The starting design was a 117-residue nanobody (VHH) that sat against loops and strands of its target, a PepSY domain-containing protein from Actinomycetes, using all three complementarity-determining regions (CDRs). All structures were predicted, and every binding outcome was computed from them rather than measured.

Target sequence: MSPKRGDRAAPPPGPDEWDIRFANGEAAKGWEQLGAQAAGKTRAAWHLMRTDPAPAARTERHHRLKGELARGEHRGETMDRWQIEVTAGGRVWYLLDVERRTVWIDRASTGHPKATDR

Starting nanobody sequence: EVQLVESGGGLVQPGGSLRLSCAASGGKSSSYYYGWFRQAPGKEREFVAAINTVVGSTAYADSVKGRFTISADNSKNTAYLQMNSLKPEDTAVYYCAKENISGDMDWGQGTLVTVSS

Residues are numbered sequentially along each chain, not by an antibody scheme. In CDR1, Ser30 hydrogen-bonded to target Arg64 and Asp80, and Tyr33 lay against target Ala56 and Arg58. CDR2 followed the target loop from Ala54 to Ala57 and also reached target Trp18 and Val98. In CDR3, Glu99 formed salt bridges with target Arg58 and Arg64, while the backbone from Asn100 to Ser102 hydrogen-bonded to target Arg64 and Gly67. This design was the initial template, meaning the best design so far, from which each candidate was made and against which it was judged.

G103Y, in CDR3, gave much lower predicted affinity. The glycine had only grazed target Arg64, Leu65, Lys66 and Ala70, whereas the tyrosine pressed against Arg64 and Ala70 and hydrogen-bonded to target Asp80. However, Arg64 lost its packing with binder Glu99 and its hydrogen bond to the binder Asn100 backbone, suggesting that the ring disturbed more useful contacts than it made.

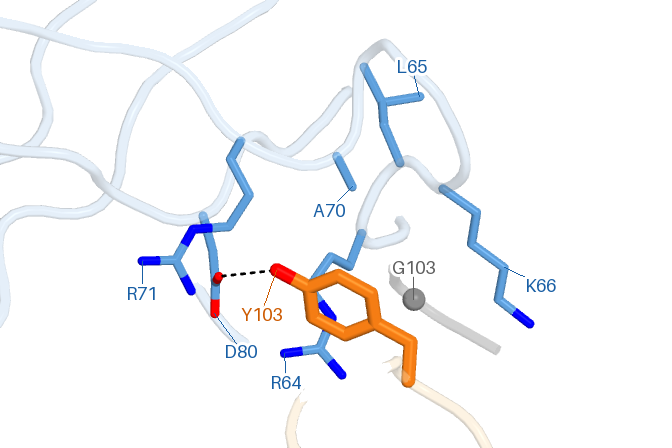
G103Y is shown with the old side chain in gray, the new one in orange, and target Arg64, Leu65, Lys66, Ala70, Arg71 and Asp80 in blue. In every panel, a dashed line is a polar contact in that particular model; the text counts only contacts that most of the models share.

The CDR2 mutation I51H left predicted affinity about the same. Isoleucine and histidine each made only marginal contact with target Ala56. Binder Tyr33 gained a hydrogen bond to that residue's backbone without evident benefit, and the template was kept.

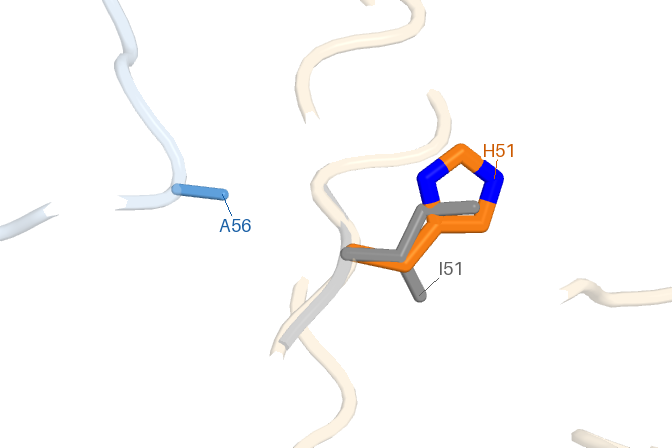
I51H is shown beside target Ala56.

With A50Y, also in CDR2, predicted affinity was far lower. The alanine had just reached target Ala56, and the candidate could not be placed reliably on the target. There may have been too little room for an aromatic ring, but no dependable contacts were available to confirm this.

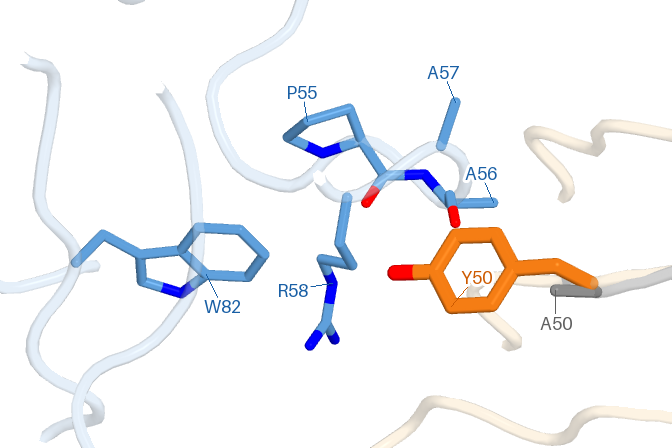
A50Y is laid onto the template's pose, near target Pro55, Ala56, Ala57, Arg58 and Trp82.

S57Y lowered predicted affinity sharply. This CDR2 serine had rested on target Pro55 and hydrogen-bonded to the target Ala56 backbone. The longer tyrosine instead lay against target Asp52 and hydrogen-bonded to target Trp18 and the Thr51 backbone. These contacts apparently could not replace the serine's close fit to the loop.

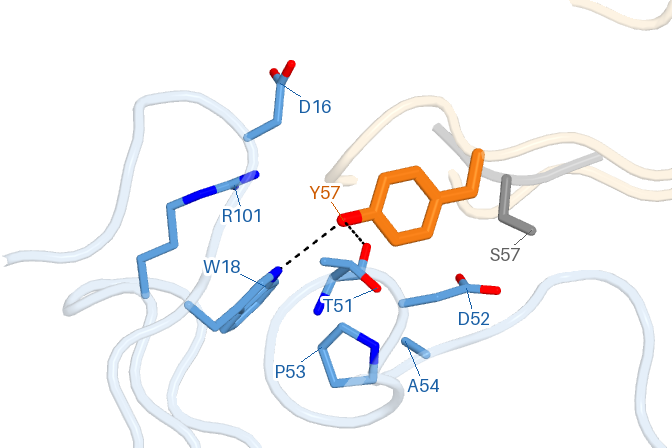
S57Y is shown among target residues including Trp18, Thr51, Asp52 and Ala54.

The E99L candidate had much lower predicted affinity. The CDR3 glutamate had paired with target Arg58 and Arg64, and with leucine no reliable binding arrangement emerged. A nonpolar side chain cannot balance the arginines' positive charge, so the lost salt bridges were the likely cause.

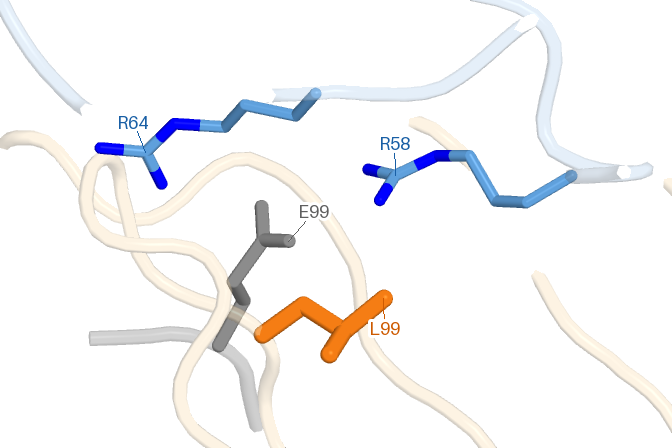
E99L is superimposed on the template's pose, beside target Arg58 and Arg64.

After T58I, predicted affinity was essentially unchanged, and the mutation was not retained. Whether polar or hydrophobic, this CDR2 residue scarcely reached target Ala56, consistent with a peripheral role.

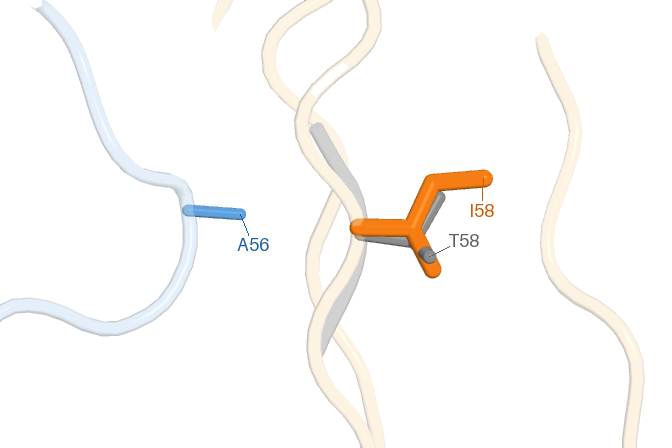
T58I is shown next to target Ala56.

A50P resulted in lower predicted affinity. Proline made fuller contact with target Ala56 than alanine had, and binder Tyr33 gained a hydrogen bond there, but binder Ala59 lost its contact with the same residue. Proline restricts the backbone and lacks an amide hydrogen, which may have altered how CDR2 was seated.

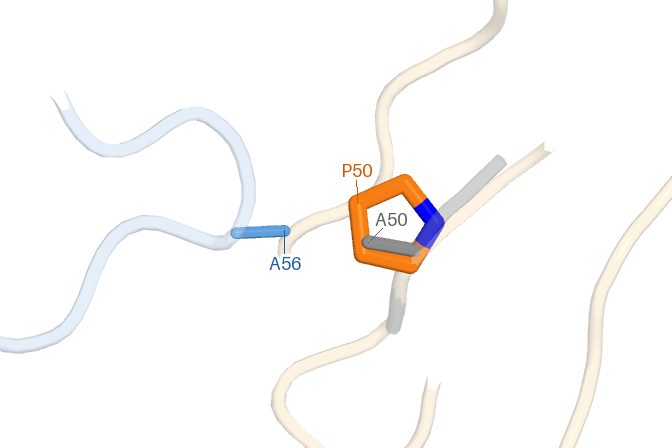
A50P is shown with target Ala56.

For S31T+V54G, predicted affinity was higher. In CDR1, Ser31 had brushed target Arg64 and Asp80, while threonine made no persistent contact. In CDR2, Val54 had packed against target Trp18 and Val98, while glycine only skimmed Val98, and binder Asn52 also stopped packing against target Ala54. These losses did not explain the gain. Glycine may have let the loop relax, but neither mutation was tested alone. The candidate became the template.

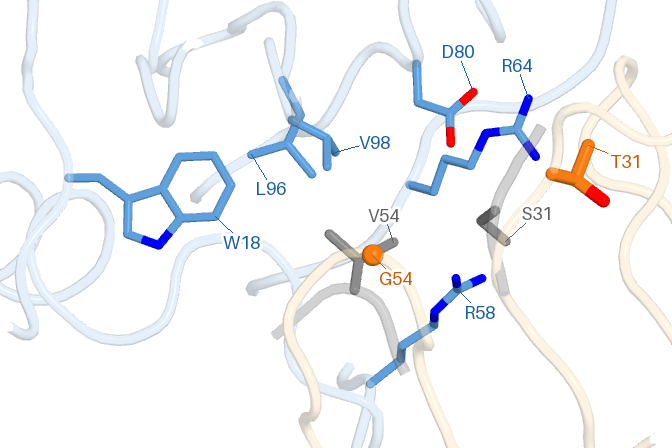
S31T+V54G is shown with target Trp18, Arg58, Arg64, Asp80, Leu96 and Val98.

On this template, Y32R+I101V lowered predicted affinity. Tyr32 in CDR1 had leaned on target Val98, whereas arginine found no stable partner. In CDR3, valine preserved the backbone hydrogen bond from position 101 to target Arg64 but lost isoleucine's packing against target Arg71. Either loss of nonpolar contact could have contributed.

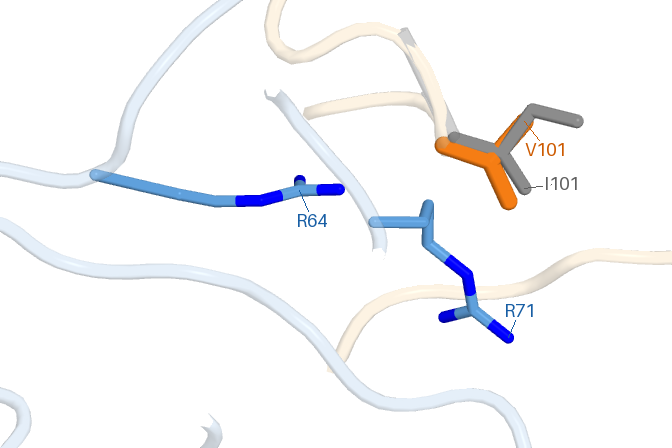
I101V is shown beside target Arg64 and Arg71.

G103F produced a large drop in predicted affinity. Where glycine had made only light contact, phenylalanine lay against target Arg64, Lys66 and Ala70. As with tyrosine, binder Glu99 lost its packing and binder Asn100 its backbone hydrogen bond with Arg64, and binder Tyr33 no longer packed against target Ala56. The repeated pattern pointed to bulk as the problem, rather than the tyrosine hydroxyl.

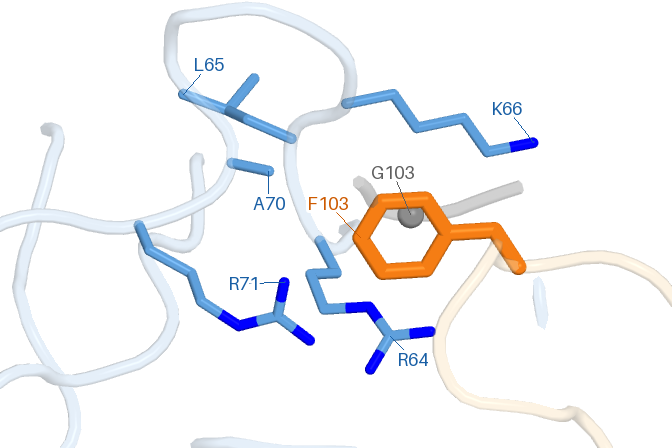
G103F is shown with target Arg64, Leu65, Lys66, Ala70 and Arg71.

With S57T+N100S, predicted affinity fell far below the template's. Binder Thr57 hydrogen-bonded to the target Ala54 backbone, giving up serine's contacts with target Pro55 and Ala56, while binder Ser100 kept the backbone bond to target Arg64. Binder Ser30 gained a hydrogen bond to target Asp80, but binder Tyr32 lost contact with target Val98. Threonine's extra methyl may have shifted CDR2, although its effect was not isolated.

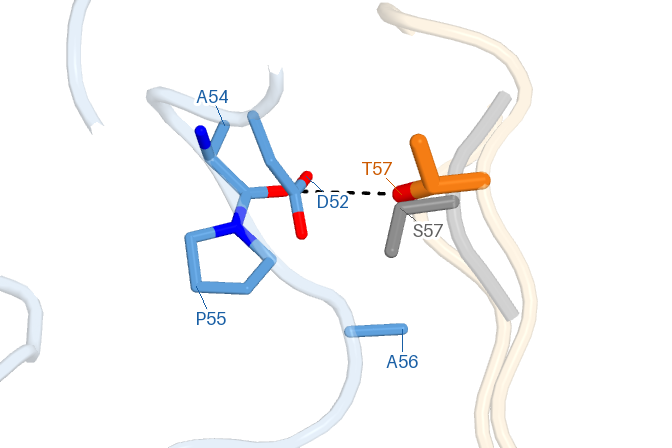
S57T is shown near target Asp52, Ala54, Pro55 and Ala56.

G103L made predicted affinity much lower. With leucine in place of the lightly contacting CDR3 glycine, the complex could not be modelled with confidence. Aliphatic and aromatic replacements had now both fared poorly, suggesting little space beside target Arg64 and the loop following it.

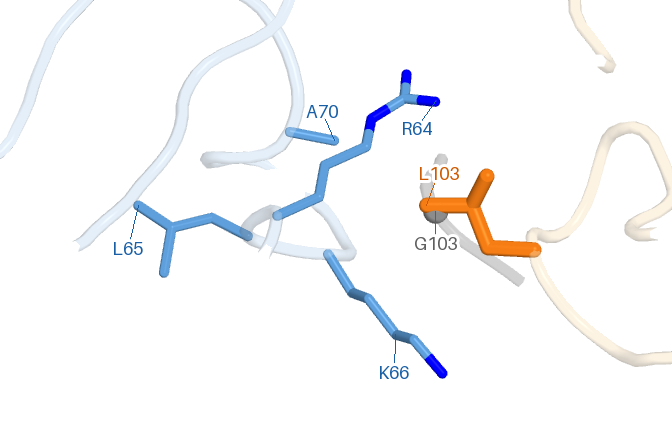
G103L is shown with target Arg64, Leu65, Lys66 and Ala70.

The N52D candidate showed lower predicted affinity. In the template, this CDR2 asparagine lightly touched target Ala54, Ala56, Arg58 and Trp82. Aspartate only grazed Arg58 and formed no salt bridge despite its charge. Binder Tyr33 and Ala50 gained contacts with target Ala56, but these were perhaps outweighed by lost packing between binder Tyr32 and target Val98, and between binder Ser57 and target Pro55.

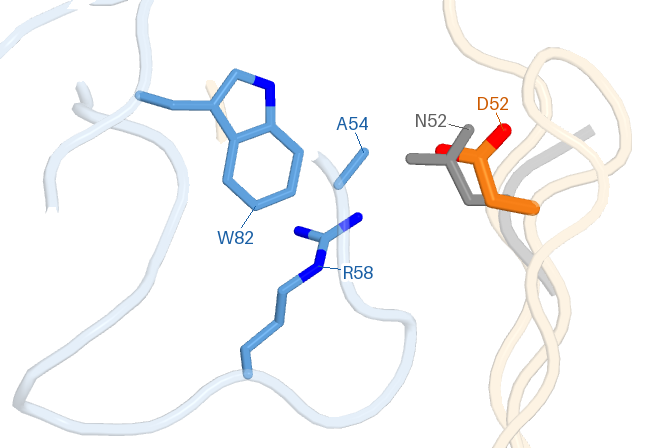
N52D is shown beside target Ala54, Arg58 and Trp82.

G54L+I101T reduced predicted affinity greatly. Leucine restored the CDR2 packing against target Trp18 and Val98 that valine had once provided. In CDR3, threonine kept the backbone bond to target Arg64 but lost the packing against target Arg71. Isoleucine's longer hydrocarbon chain may have been needed to reach that arginine, though a cost from replacing the glycine was also possible.

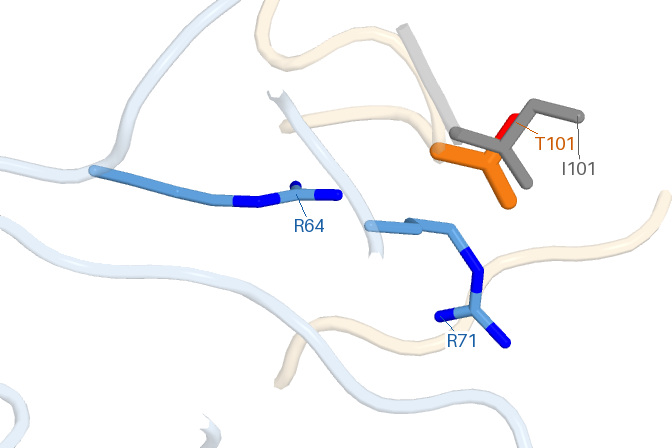
I101T is shown next to target Arg64 and Arg71.

For the CDR1 pair Y32V+Y33I, predicted affinity was lower. Valine lost the tyrosine's contact with target Val98, and isoleucine settled against target Trp82 instead of Ala56 and Arg58. Other binder residues picked up packing on the latter pair, but this seemingly did not compensate for the reach of the aromatic side chains.

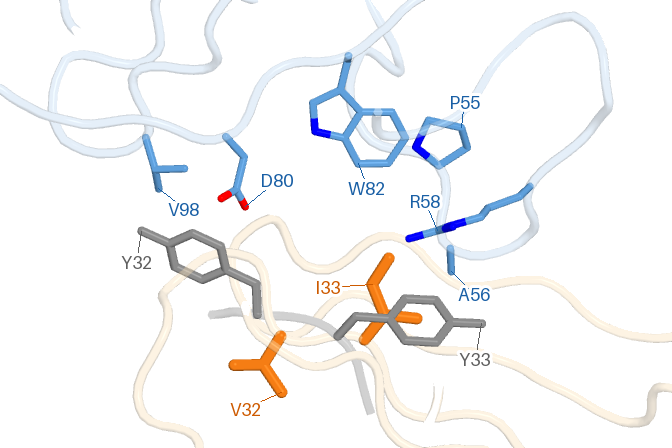
Y32V+Y33I is shown with target Pro55, Ala56, Arg58, Asp80, Trp82 and Val98.

N52R+A59P, both in CDR2, gave far lower predicted affinity. Arginine turned asparagine's light contacts with target Ala54 and Trp82 into closer packing, and proline retained alanine's contacts with target Ala56 and Ala57. However, binder Tyr33, Ser57 and Glu99 lost packing against target Arg58, Pro55 and Arg64, respectively. A long cationic side chain may have suited this arginine-rich surface poorly, but proline could have shared responsibility.

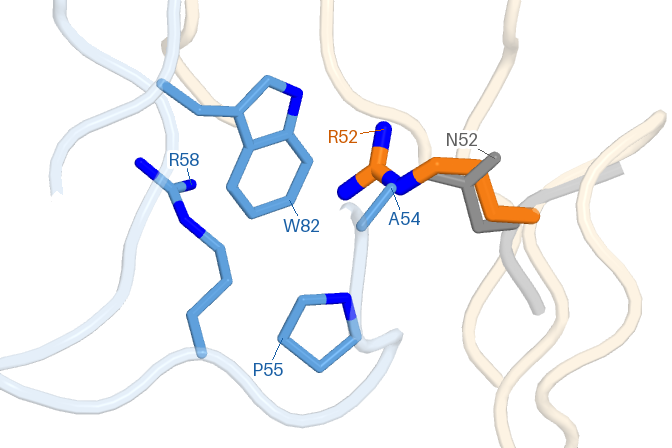
N52R is shown among target Ala54, Pro55, Arg58 and Trp82.

Y34W made no appreciable difference to predicted affinity. Neither aromatic residue at this CDR1 position engaged the target consistently. Binder Tyr33 gained a hydrogen bond to the target Ala56 backbone, but the template stayed as it was.

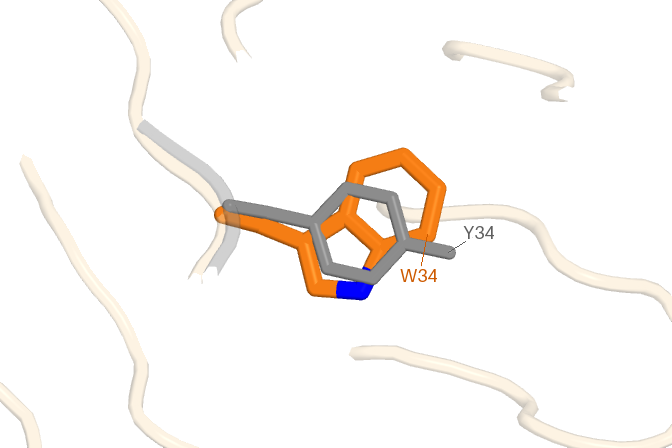
Y34W is shown with no target residue close enough to be drawn.

Y33Q raised predicted affinity. Glutamine preserved the tyrosine's packing against target Ala56 and Arg58 and added hydrogen bonds to the Ala56 backbone and to Arg58. Its flexible side chain ends in an amide that can both donate and accept hydrogen bonds, a good match for exposed backbone beside an arginine. Because a bond to Ala56 had appeared in earlier candidates without a gain, the bond to Arg58 was plausibly the more useful addition. This candidate became the template.

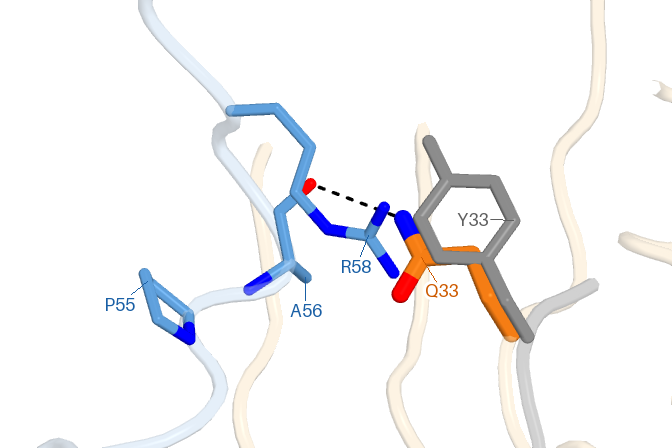
Y33Q is shown with target Pro55, Ala56 and Arg58.

With S30N+V55T, predicted affinity was lower. By this stage, binder Ser30 only brushed target Arg71, and asparagine did the same. In CDR2, threonine kept valine's contact with target Trp18 but exchanged packing against target Ala54 for a hydrogen bond to its backbone. This nonpolar patch may have favored valine, although the mutations were not separated.

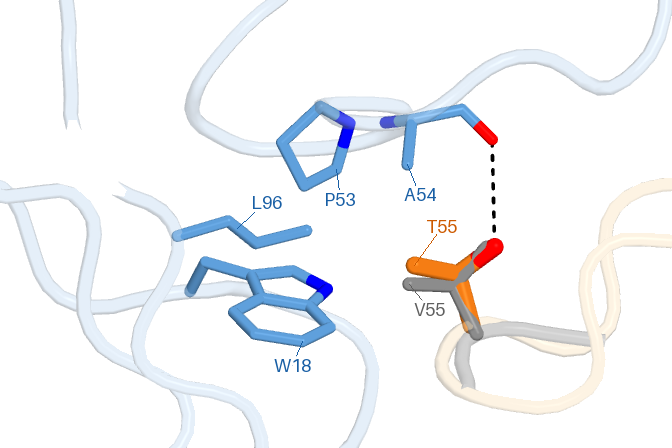
V55T is shown near target Trp18, Pro53, Ala54 and Leu96.

The best design overall carried S31T+Y33Q+V54G. Its predicted affinity was much higher than that of the starting design, and its interface was modelled with confidence.

Final nanobody sequence: EVQLVESGGGLVQPGGSLRLSCAASGGKSSTYQYGWFRQAPGKEREFVAAINTGVGSTAYADSVKGRFTISADNSKNTAYLQMNSLKPEDTAVYYCAKENISGDMDWGQGTLVTVSS

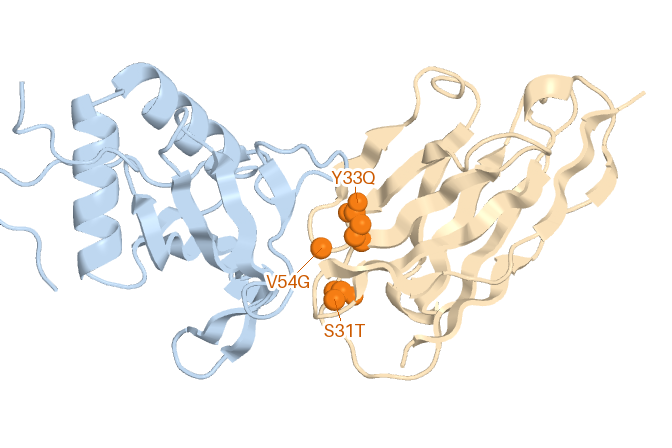
The whole final complex is shown with the target in pale blue, the binder in pale orange, and side chains that differ from the start as orange spheres.

Taken together, the predictions favored a binder that engaged target Arg58 and Arg64 while fitting closely to the target loop from Ala54 to Ala57. On the binder, this meant an acidic Glu99 for the salt bridges, a hydrogen-bonding Gln33, and small Ser57 and Ala59 along the loop. The binder backbone from Asn100 to Ser102 held target Arg64 and Gly67. Nonpolar packing came from binder Tyr32 on target Val98, binder Val55 on target Trp18 and Ala54, and binder Ile101 on target Arg71, although these positions, like Thr31 and Gly54, were tested only in paired mutations. Binder positions 34, 51 and 58 tolerated the replacements tried.

The predictions disfavored bulky side chains at binder positions 50, 57 and 103, proline at 50, loss of the charge at 99 and, more tentatively, a charge of either sign at 52. Added contacts did not raise predicted affinity when they came at the expense of those already holding the target's loop and arginines.